The starting design was a helical minibinder of 63 residues, set against a nucleotidyltransferase-like protein from Betaproteobacteria. Its first two helices lay across several of the target's strands and the helices and loops beside them. All structures here were computed, and each outcome is a prediction about binding rather than a measurement.

Target sequence: MSIADFMFTPREQRVLSLVLSAPERTFNLAELMSRSGAGSGAGQHTVRRLWEAGVLRESRLGNQRLFQANTEFPLYPELRSICAKSFGLAGMLREALAPLTEEIDEAFVFGAVARGTDTAGSVIDLMVVGRVSLDDLLDHLAPLDAQLGRSVHANLHHPAEWAVLSRDDTVVRAILDSPTIRIVPDDTPRLAG

Starting binder: IAEEAKAYARRQFARRFNSIKDPEDQKKFARDRGYDFFSFLAMFMSEKEAEETIDAIAKEFLQ

This is the structural model for those sequences.
């Protein structure tokens, strides 16, 4: 669910966010169907549509059909840009925070983006819990404003402060009881290997 | 919840304001009211209340 809903189904967005974030990586059909979040028939249809259109390309490893982003697809640069600015923003955030993960206990998106009610003008509300300095955090997030075309609003808390707030604070409890998208640790379903 | 959200926003605004080393950039941050804080507050109160709150916070830090 994103500002790209008018162009792609949610299932397509979930598959595209995975393959476009790692264009060199291959995935078997089961991995992509699982990512789509659909039953086997709808998930297979989603993958087939993208493959038949040329968005995905197929390769073989023994008897196994493998799929990956087709970087030679004529609209590949445009698809990658659309993804990064919309349904791929979680991956963009994970990439930006990756150098800091030793100093971050958890990070998650909340607010309109996490609820799927955002518009193009909506900020991206990000909570960060960790020992990372505010300067380091903002330095790593700064490039994203231009890349996403949307502002990232980071809220930083030290773990000791967060332990109290997450238990007792009315605002933090309301946020935690609302929809969120986990960024750190990355809980994106991982397939074996 | 609205009053708690104002307190939360003020604390985060203050942390960001105080992290800015260049006094002119600091003032720019406060004059712009950090659009992000309006969006956060609007989760918990009316847009009118959110705007008034950010105006008050920014005024406090520009003094």
């Amino acid at each position: 669910m994103s500002i790209a809903d008018f162009m792609f189904t949610p299932r397509e967005q979930r598959v595209l966010s995975l393959v476009l974030s790692a264009p060199e990586r291959t995935f078997n059909l089961a991995e992509l169907m699982s990512r789509s979040g659909a039953g086997s028939g709808a998930g297979q249809h989603t993958v087939r549509r993208l493959w038949e259109a040329g968005v995905l390309r197929e390769s073989r490893l023994g008897n196994q059909r493998l799929f990956q982003a087709n970087t030679e697809f004529p609209l590949y640069p445009e698809l990658r840009s659309i993804c990064a600015k919309s349904f791929g923003l979680a991956g963009m955030l994970r990439e930006a925070l990756a150098p800091l993960t030793e100093e971050i206990d958890e990070a998650f998106v909340f607010g309109a983006v996490a609820r799927g009610t955002d518009t193009a003008g909506s900020v991206i509300d990000l909570m960060v819990v960790g020992r990372v300095s505010l300067d380091d955090l903002l330095d790593h997030l700064a490039p994203l404003d231009a890349q996403l075309g949307r502002s990232v609003h980071a809220n930083l808390h030290h773990p000791a402060e967060w332990a109290v707030l997450s238990r007792d604070d009315t605002v933090v409890r309301a946020i935690l009881d609302s929809p969120t998208i986990r960024i750190v640790p990355d809980d994106t379903p991982r397939l074996a290997g | 919840i609205a009053e708690e959200a104002k307190a939360y926003a003020r604390r985060q605004f203050a942390r960001r304001f105080n992290s800015i080393k260049d006094p002119e950039d600091q003032k720019k941050f406060a004059r712009d009211r950090g659009y992000d804080f309006f969006s956060f507050l609007a989760m918990f109160m009316s847009e009118k209340e959110a705007e008034e709150t950010i105006d008050a916070i920014a005024k406090e830090f520009l003094q």

Residues numbered above 100 belong to the target, and the rest to the binder. At the binder's tip, Ile1 rested against Thr170 and Val171. In helix 1, Tyr8 hydrogen-bonded to His157, while Arg15 bonded to the Leu156 backbone and formed a salt bridge with Glu161. In helix 2, Asp36 bonded to Ser151 and, through its backbone, to His153. Phe37 lay against His153, Phe40 and Met43 against Phe110, and Phe44 against Val171. This design was the first running best.

Arg15→Phe + Ser39→Tyr left computed binding about level. Phe15 exchanged the salt bridge and backbone bond for nonpolar contact with Leu134 and Leu156, and Tyr39 touched Val123 as serine had. The new packing may have repaid the lost polar bonds, but the running best stayed as it was.

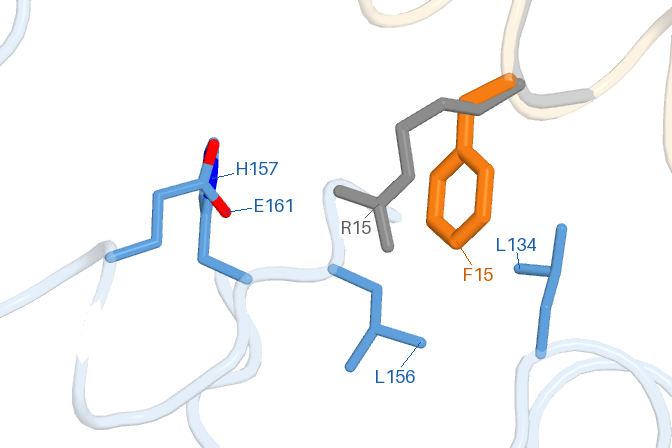
Arg15→Phe near the target's Leu134, Leu156 and Glu161, with the old side chain gray, the new one orange and target residues blue. Throughout, dashed lines are the polar contacts of just the one model drawn; a bond that most other predictions lack is treated as absent in the text.

Gln12→His + Asp36→Ser was predicted to weaken binding. On helix 1, His12 reached Asn155 and hydrogen-bonded to His157, both of which glutamine had only grazed. Ser36 kept the backbone bond to His153 but lost the bond to Ser151. Either change could have been responsible.

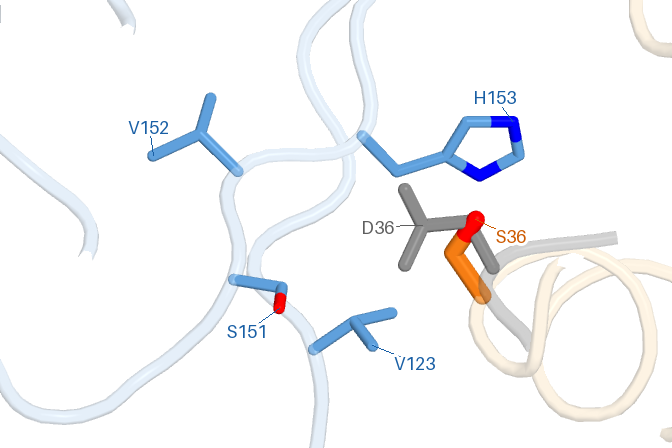
Asp36→Ser with the target's Val123, Ser151 and His153.

Lys21→Arg + Asp36→His was inferior by the score. Loop position 21 had no lasting contact with the target in either form, and His36 preserved the bonds to Ser151 and His153. The contacts did not explain the decline.

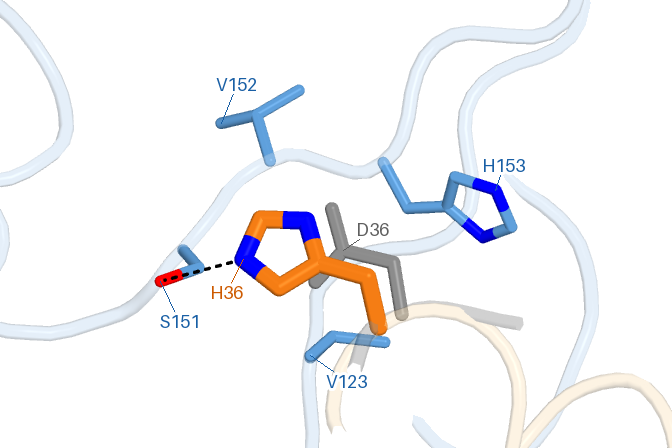
Asp36→His beside the target's Ser151 and His153.

With Asp36→Glu + Phe40→Trp, computed binding went down. The longer Glu36 no longer bonded to Ser151. Trp40 kept Phe110 and spread to Asp125 and Val171, adding a backbone hydrogen bond with Asp125. Broader contact did not rescue the pair, perhaps because larger side chains fitted less comfortably here.

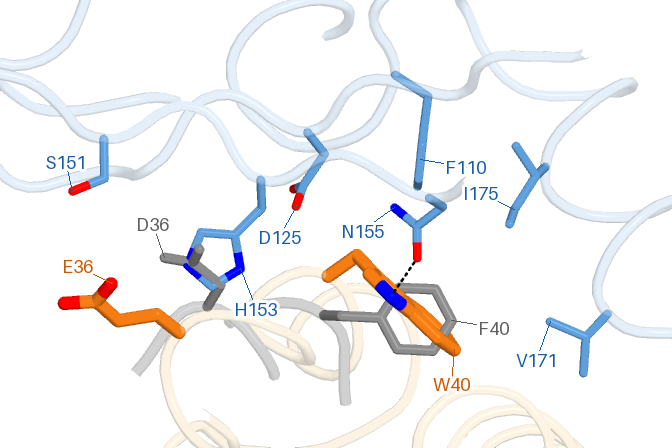
Phe40→Trp + Asp36→Glu among the target's Phe110, Asp125, Ser151, His153 and Val171.

Asp36→Pro alone made little difference to predicted affinity and was not kept. Proline gave up the Ser151 bond, retained the backbone bond to His153 and touched Val123. A negative charge was apparently dispensable here, at least when a compact ring took its place.

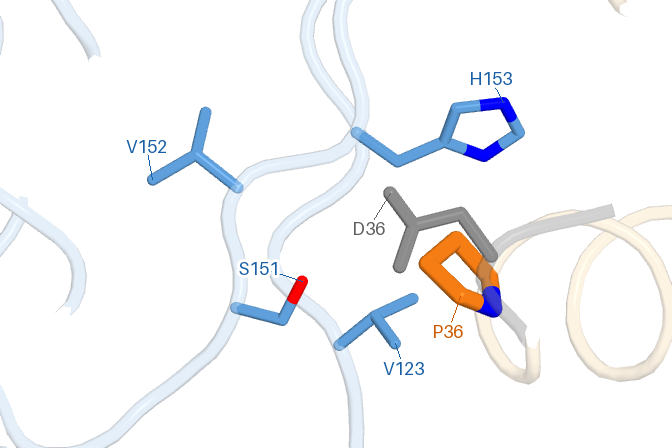
Asp36→Pro next to the target's Val123, Ser151 and His153.

Tyr8→Arg + Arg15→Leu was strongly disfavored by the calculation. The binder could no longer be placed reliably, so no new contacts could be read. The changes removed both the tyrosine that met His157 and the arginine that held Leu156 and Glu161, which may have left helix 1 poorly anchored.

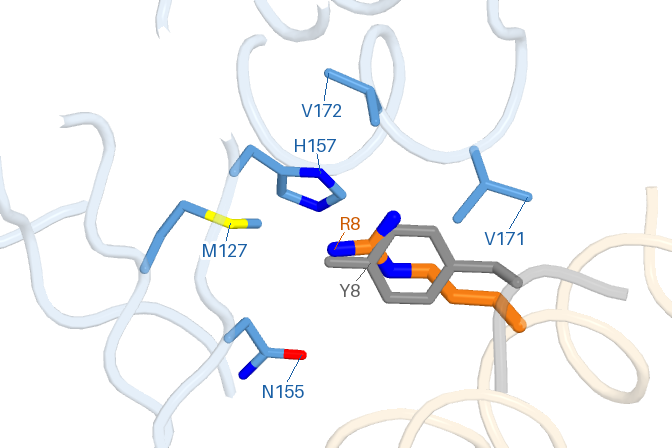
Tyr8→Arg and the target's Asn155, His157 and Val171.

Ile1→Arg + Asp36→Asn was expected to reduce affinity sharply, and the binder's position again became uncertain. Arginine put a charge where isoleucine had covered Thr170 and Val171, while asparagine removed one beside Ser151 and His153. Their effects could not be separated.

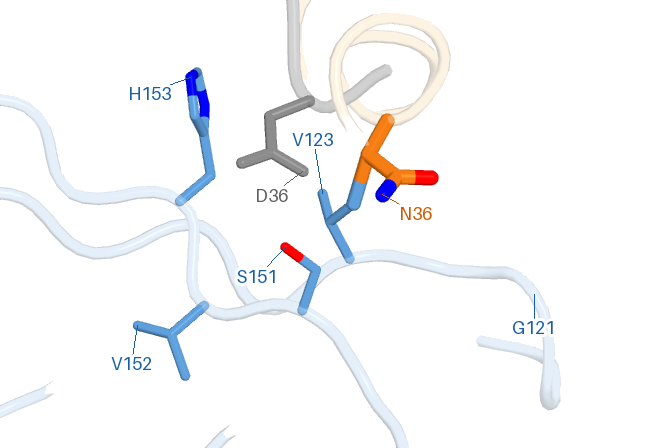
Asp36→Asn near the target's Ser151 and His153.

Asp22→Ser + Ala58→Val was predicted to strengthen binding and became the running best. Neither position, one in a loop and the other in helix 3, held a steady contact before or after. Elsewhere, Tyr8 gained Val171 and Ser39 bonded to Asp125, while Asp36 gained Val123 but lost its Ser151 bond. Any benefit was presumably indirect, through the binder's shape or charge.

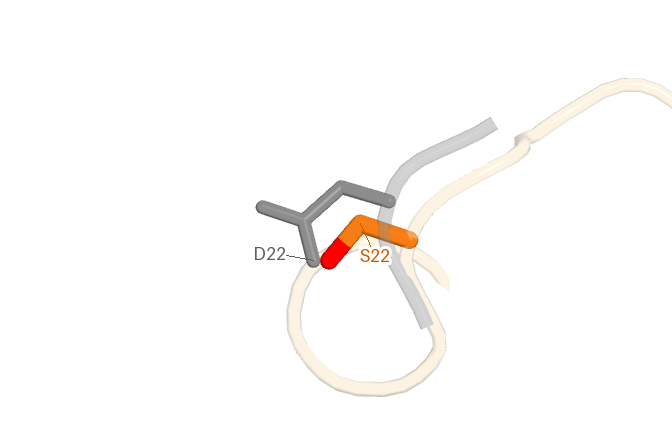
Asp22→Ser, with no target residue near enough to draw.

Computed binding fell steeply with Ala5→Leu + Arg33→Tyr, and no dependable placement emerged. Arg33, on helix 2, had formed a salt bridge with Asp145 and a hydrogen bond to the Val152 backbone, and neutral tyrosine could not supply that bridge. Leucine also added bulk to helix 1 where Ala5 had just brushed Val171.

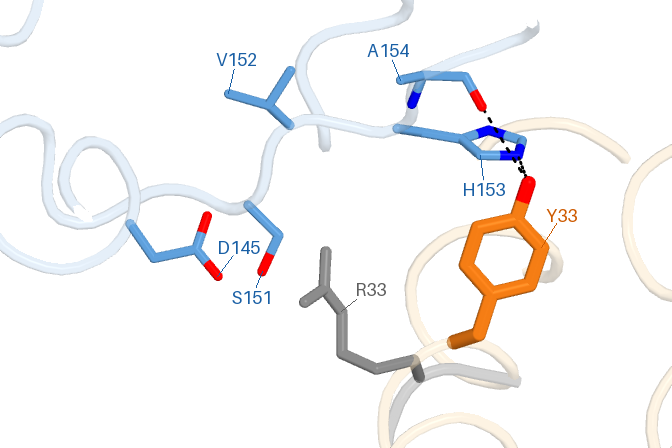
Arg33→Tyr with the target's Asp145, Ser151 and Val152.

Ile1→Leu + Arg33→Met was far inferior by the score. Leu1 covered Thr170 and Val171 as isoleucine had, whereas Met33 lost hold of the target altogether. Methionine offers much of arginine's length without its charge or hydrogen-bond donors, so the missing bonds to Asp145 and Val152 were the likelier cause.

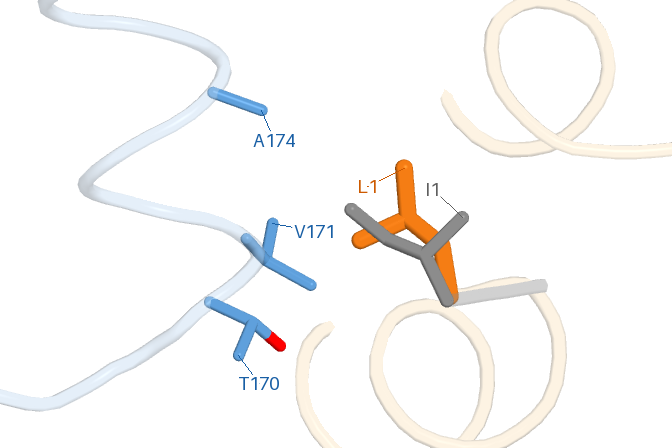
Ile1→Leu by the target's Thr170, Val171 and Ala174.

Phe37→His + Met43→Arg was predicted to weaken binding greatly. His37 stayed against His153 and added a hydrogen bond to it. Arg43 left Phe110 and bonded to Ser178 and the Ala174 backbone, but brought its positive charge close to Arg115. Phe40 also lost Phe110, and Phe44 lost Val171. Repulsion and disturbed packing plausibly outweighed the new bonds.

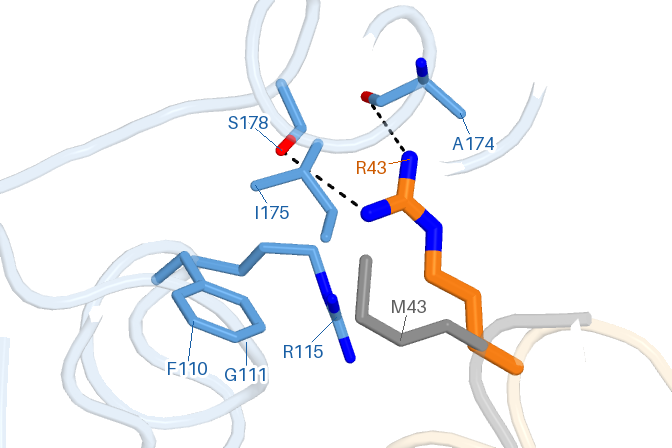
Met43→Arg amid the target's Phe110, Arg115, Ala174 and Ser178.

The calculation disfavored Glu4→Trp + Phe37→Leu. On helix 1, Trp4 replaced a hydrogen bond to Thr170 with simple packing. Leu37 still met His153, though without an aromatic face, and Arg33 lost its bond to Val152. Any of these could have contributed.

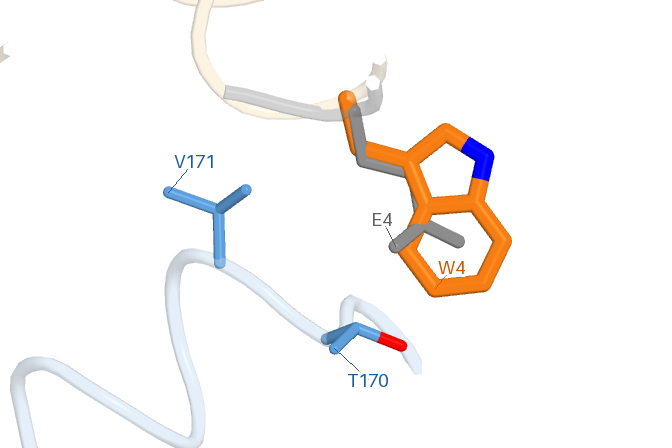
Glu4→Trp alongside the target's Thr170 and Val171.

Tyr35→Lys + Met43→Gln was expected to enhance affinity, and both changes were carried forward. Tyr35 had no steady contact by then, and Lys35 only skimmed Val123 and Ser151. Gln43 traded contact with Phe110 for a hydrogen bond to Asp125, which Ser39 relinquished, and both Arg33 and Asp36 bonded to Ser151. A neutral amide may suit a site with both Asp125 and Arg115 nearby, although neither change was tried alone.

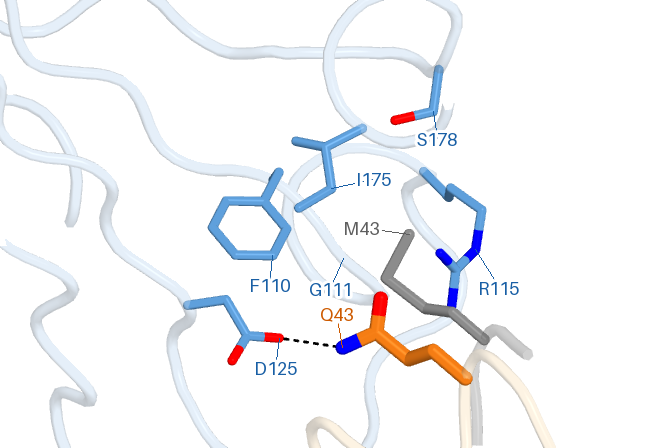
Met43→Gln near the target's Phe110, Arg115 and Asp125.

After Phe40→Tyr, computed binding went far down. The ring kept Phe110 and also reached Val171 and Ile175, while Ile1 lost Val171 and Gln12 lost Asn155. The only addition was a hydroxyl, and it found no hydrogen-bond partner on the target. Burying it among nonpolar side chains was probably costly.

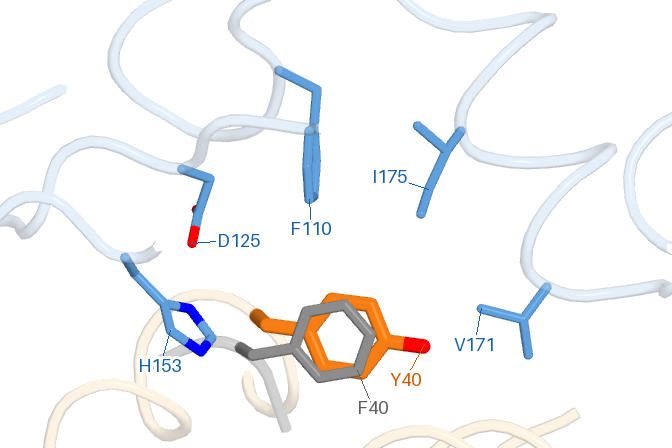
Phe40→Tyr with the target's Phe110, Val171 and Ile175.

Asp36→Phe was expected to reduce affinity substantially. The ring touched Val123, Ser151 and His153, but both the Ser151 bond and the backbone bond to His153 disappeared. Arg33 lost its bonds to Ser151 and Val152 as well. Since compact proline had been tolerated, bulk that displaced this part of helix 2 seemed a better explanation than lost charge.

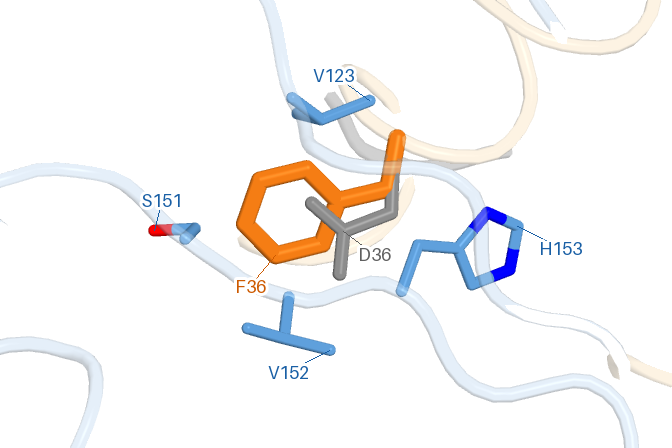
Asp36→Phe against the target's Val123, Ser151 and His153.

Gly34→Tyr proved superior by the score and became the running best. Neither residue made steady contact with the target, but neighboring Lys35 now bonded to the Gly121 backbone and settled against Val123. Glycine makes helices flexible, so replacing it may have steadied helix 2 and positioned its neighbor.

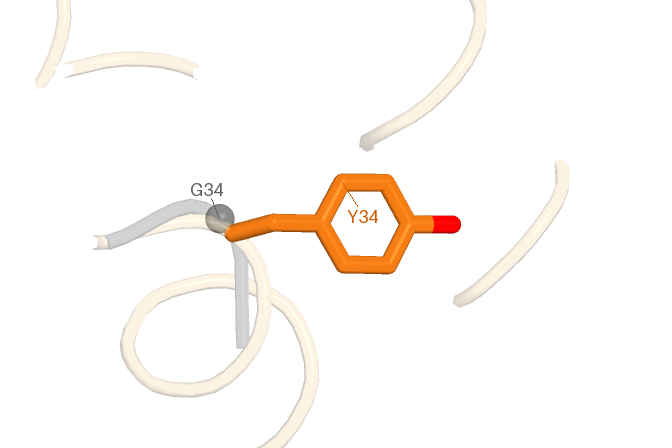
Gly34→Tyr, with no target residue close enough to show.

Gln12→Glu + Phe40→Leu lowered computed binding. Glu12 gave up contact with Asn155 and placed a negative charge near Glu161. Leu40 still touched Phe110 and His153, though with a smaller, nonaromatic surface. Repulsion was a plausible cause, but a looser fit at position 40 could not be excluded.

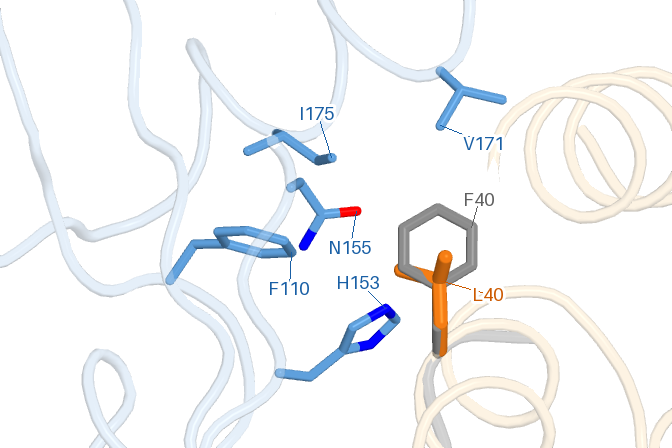
Phe40→Leu beside the target's Phe110 and His153.

Asp36→Leu + Gln43→Lys was heavily disfavored by the calculation. Lys43 turned the hydrogen bond with Asp125 into a salt bridge. Leu36 kept the backbone bond to His153, but neither it nor Arg33 bonded to Ser151. Nonpolar bulk at position 36 may again have hurt, and the lysine may have been unwelcome in the region of Arg115.

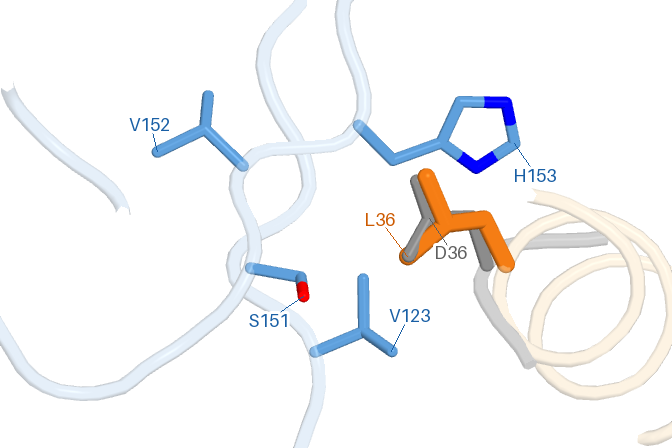
Asp36→Leu and the target's Val123, Ser151 and His153.

The best design overall combined Asp22→Ser + Gly34→Tyr + Tyr35→Lys + Met43→Gln + Ala58→Val. It was far superior to the start by the score, and its interface was predicted with confidence.

Final binder: IAEEAKAYARRQFARRFNSIKSPEDQKKFARDRYKDFFSFLAQFMSEKEAEETIDAIVKEFLQ

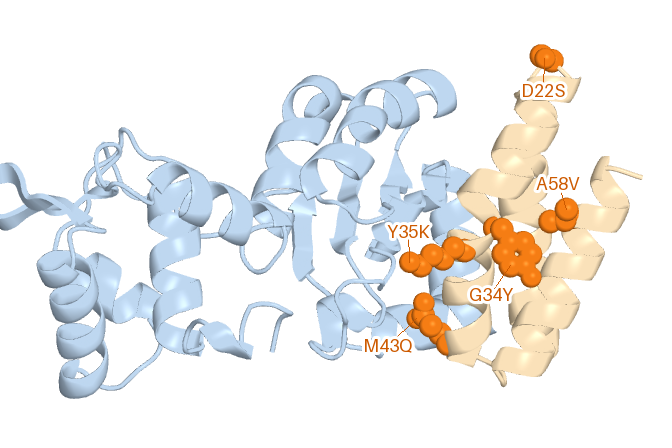
The final complex, with the target pale blue, the binder pale orange and side chains that differ from the start as orange spheres.

For this target, the predictions favored a polar network on helix 2: Arg33 reaching Asp145 and Ser151, Lys35 reaching Gly121, and a compact residue, aspartate or proline, at position 36 with its backbone bonded to His153. Beside that network they favored phenylalanines at positions 37, 40 and 44, against His153, Phe110 and Val171, and neutral glutamine at 43, facing Asp125. At the other end, the favored designs kept nonpolar Ile1 over Thr170 and Val171, Tyr8 at His157 and Arg15 at Glu161, although phenylalanine at 15 was tolerated in one pairing. Positions away from the interface also mattered, most clearly where tyrosine replaced Gly34.

The clearest things to avoid were a hydroxyl on the ring at position 40 and a bulky aromatic at 36. Paired changes also argued against removing Arg33, or placing positive charge at 43 near Arg115 or negative charge at 12 near Glu161. Added contacts alone were a poor guide to predicted binding.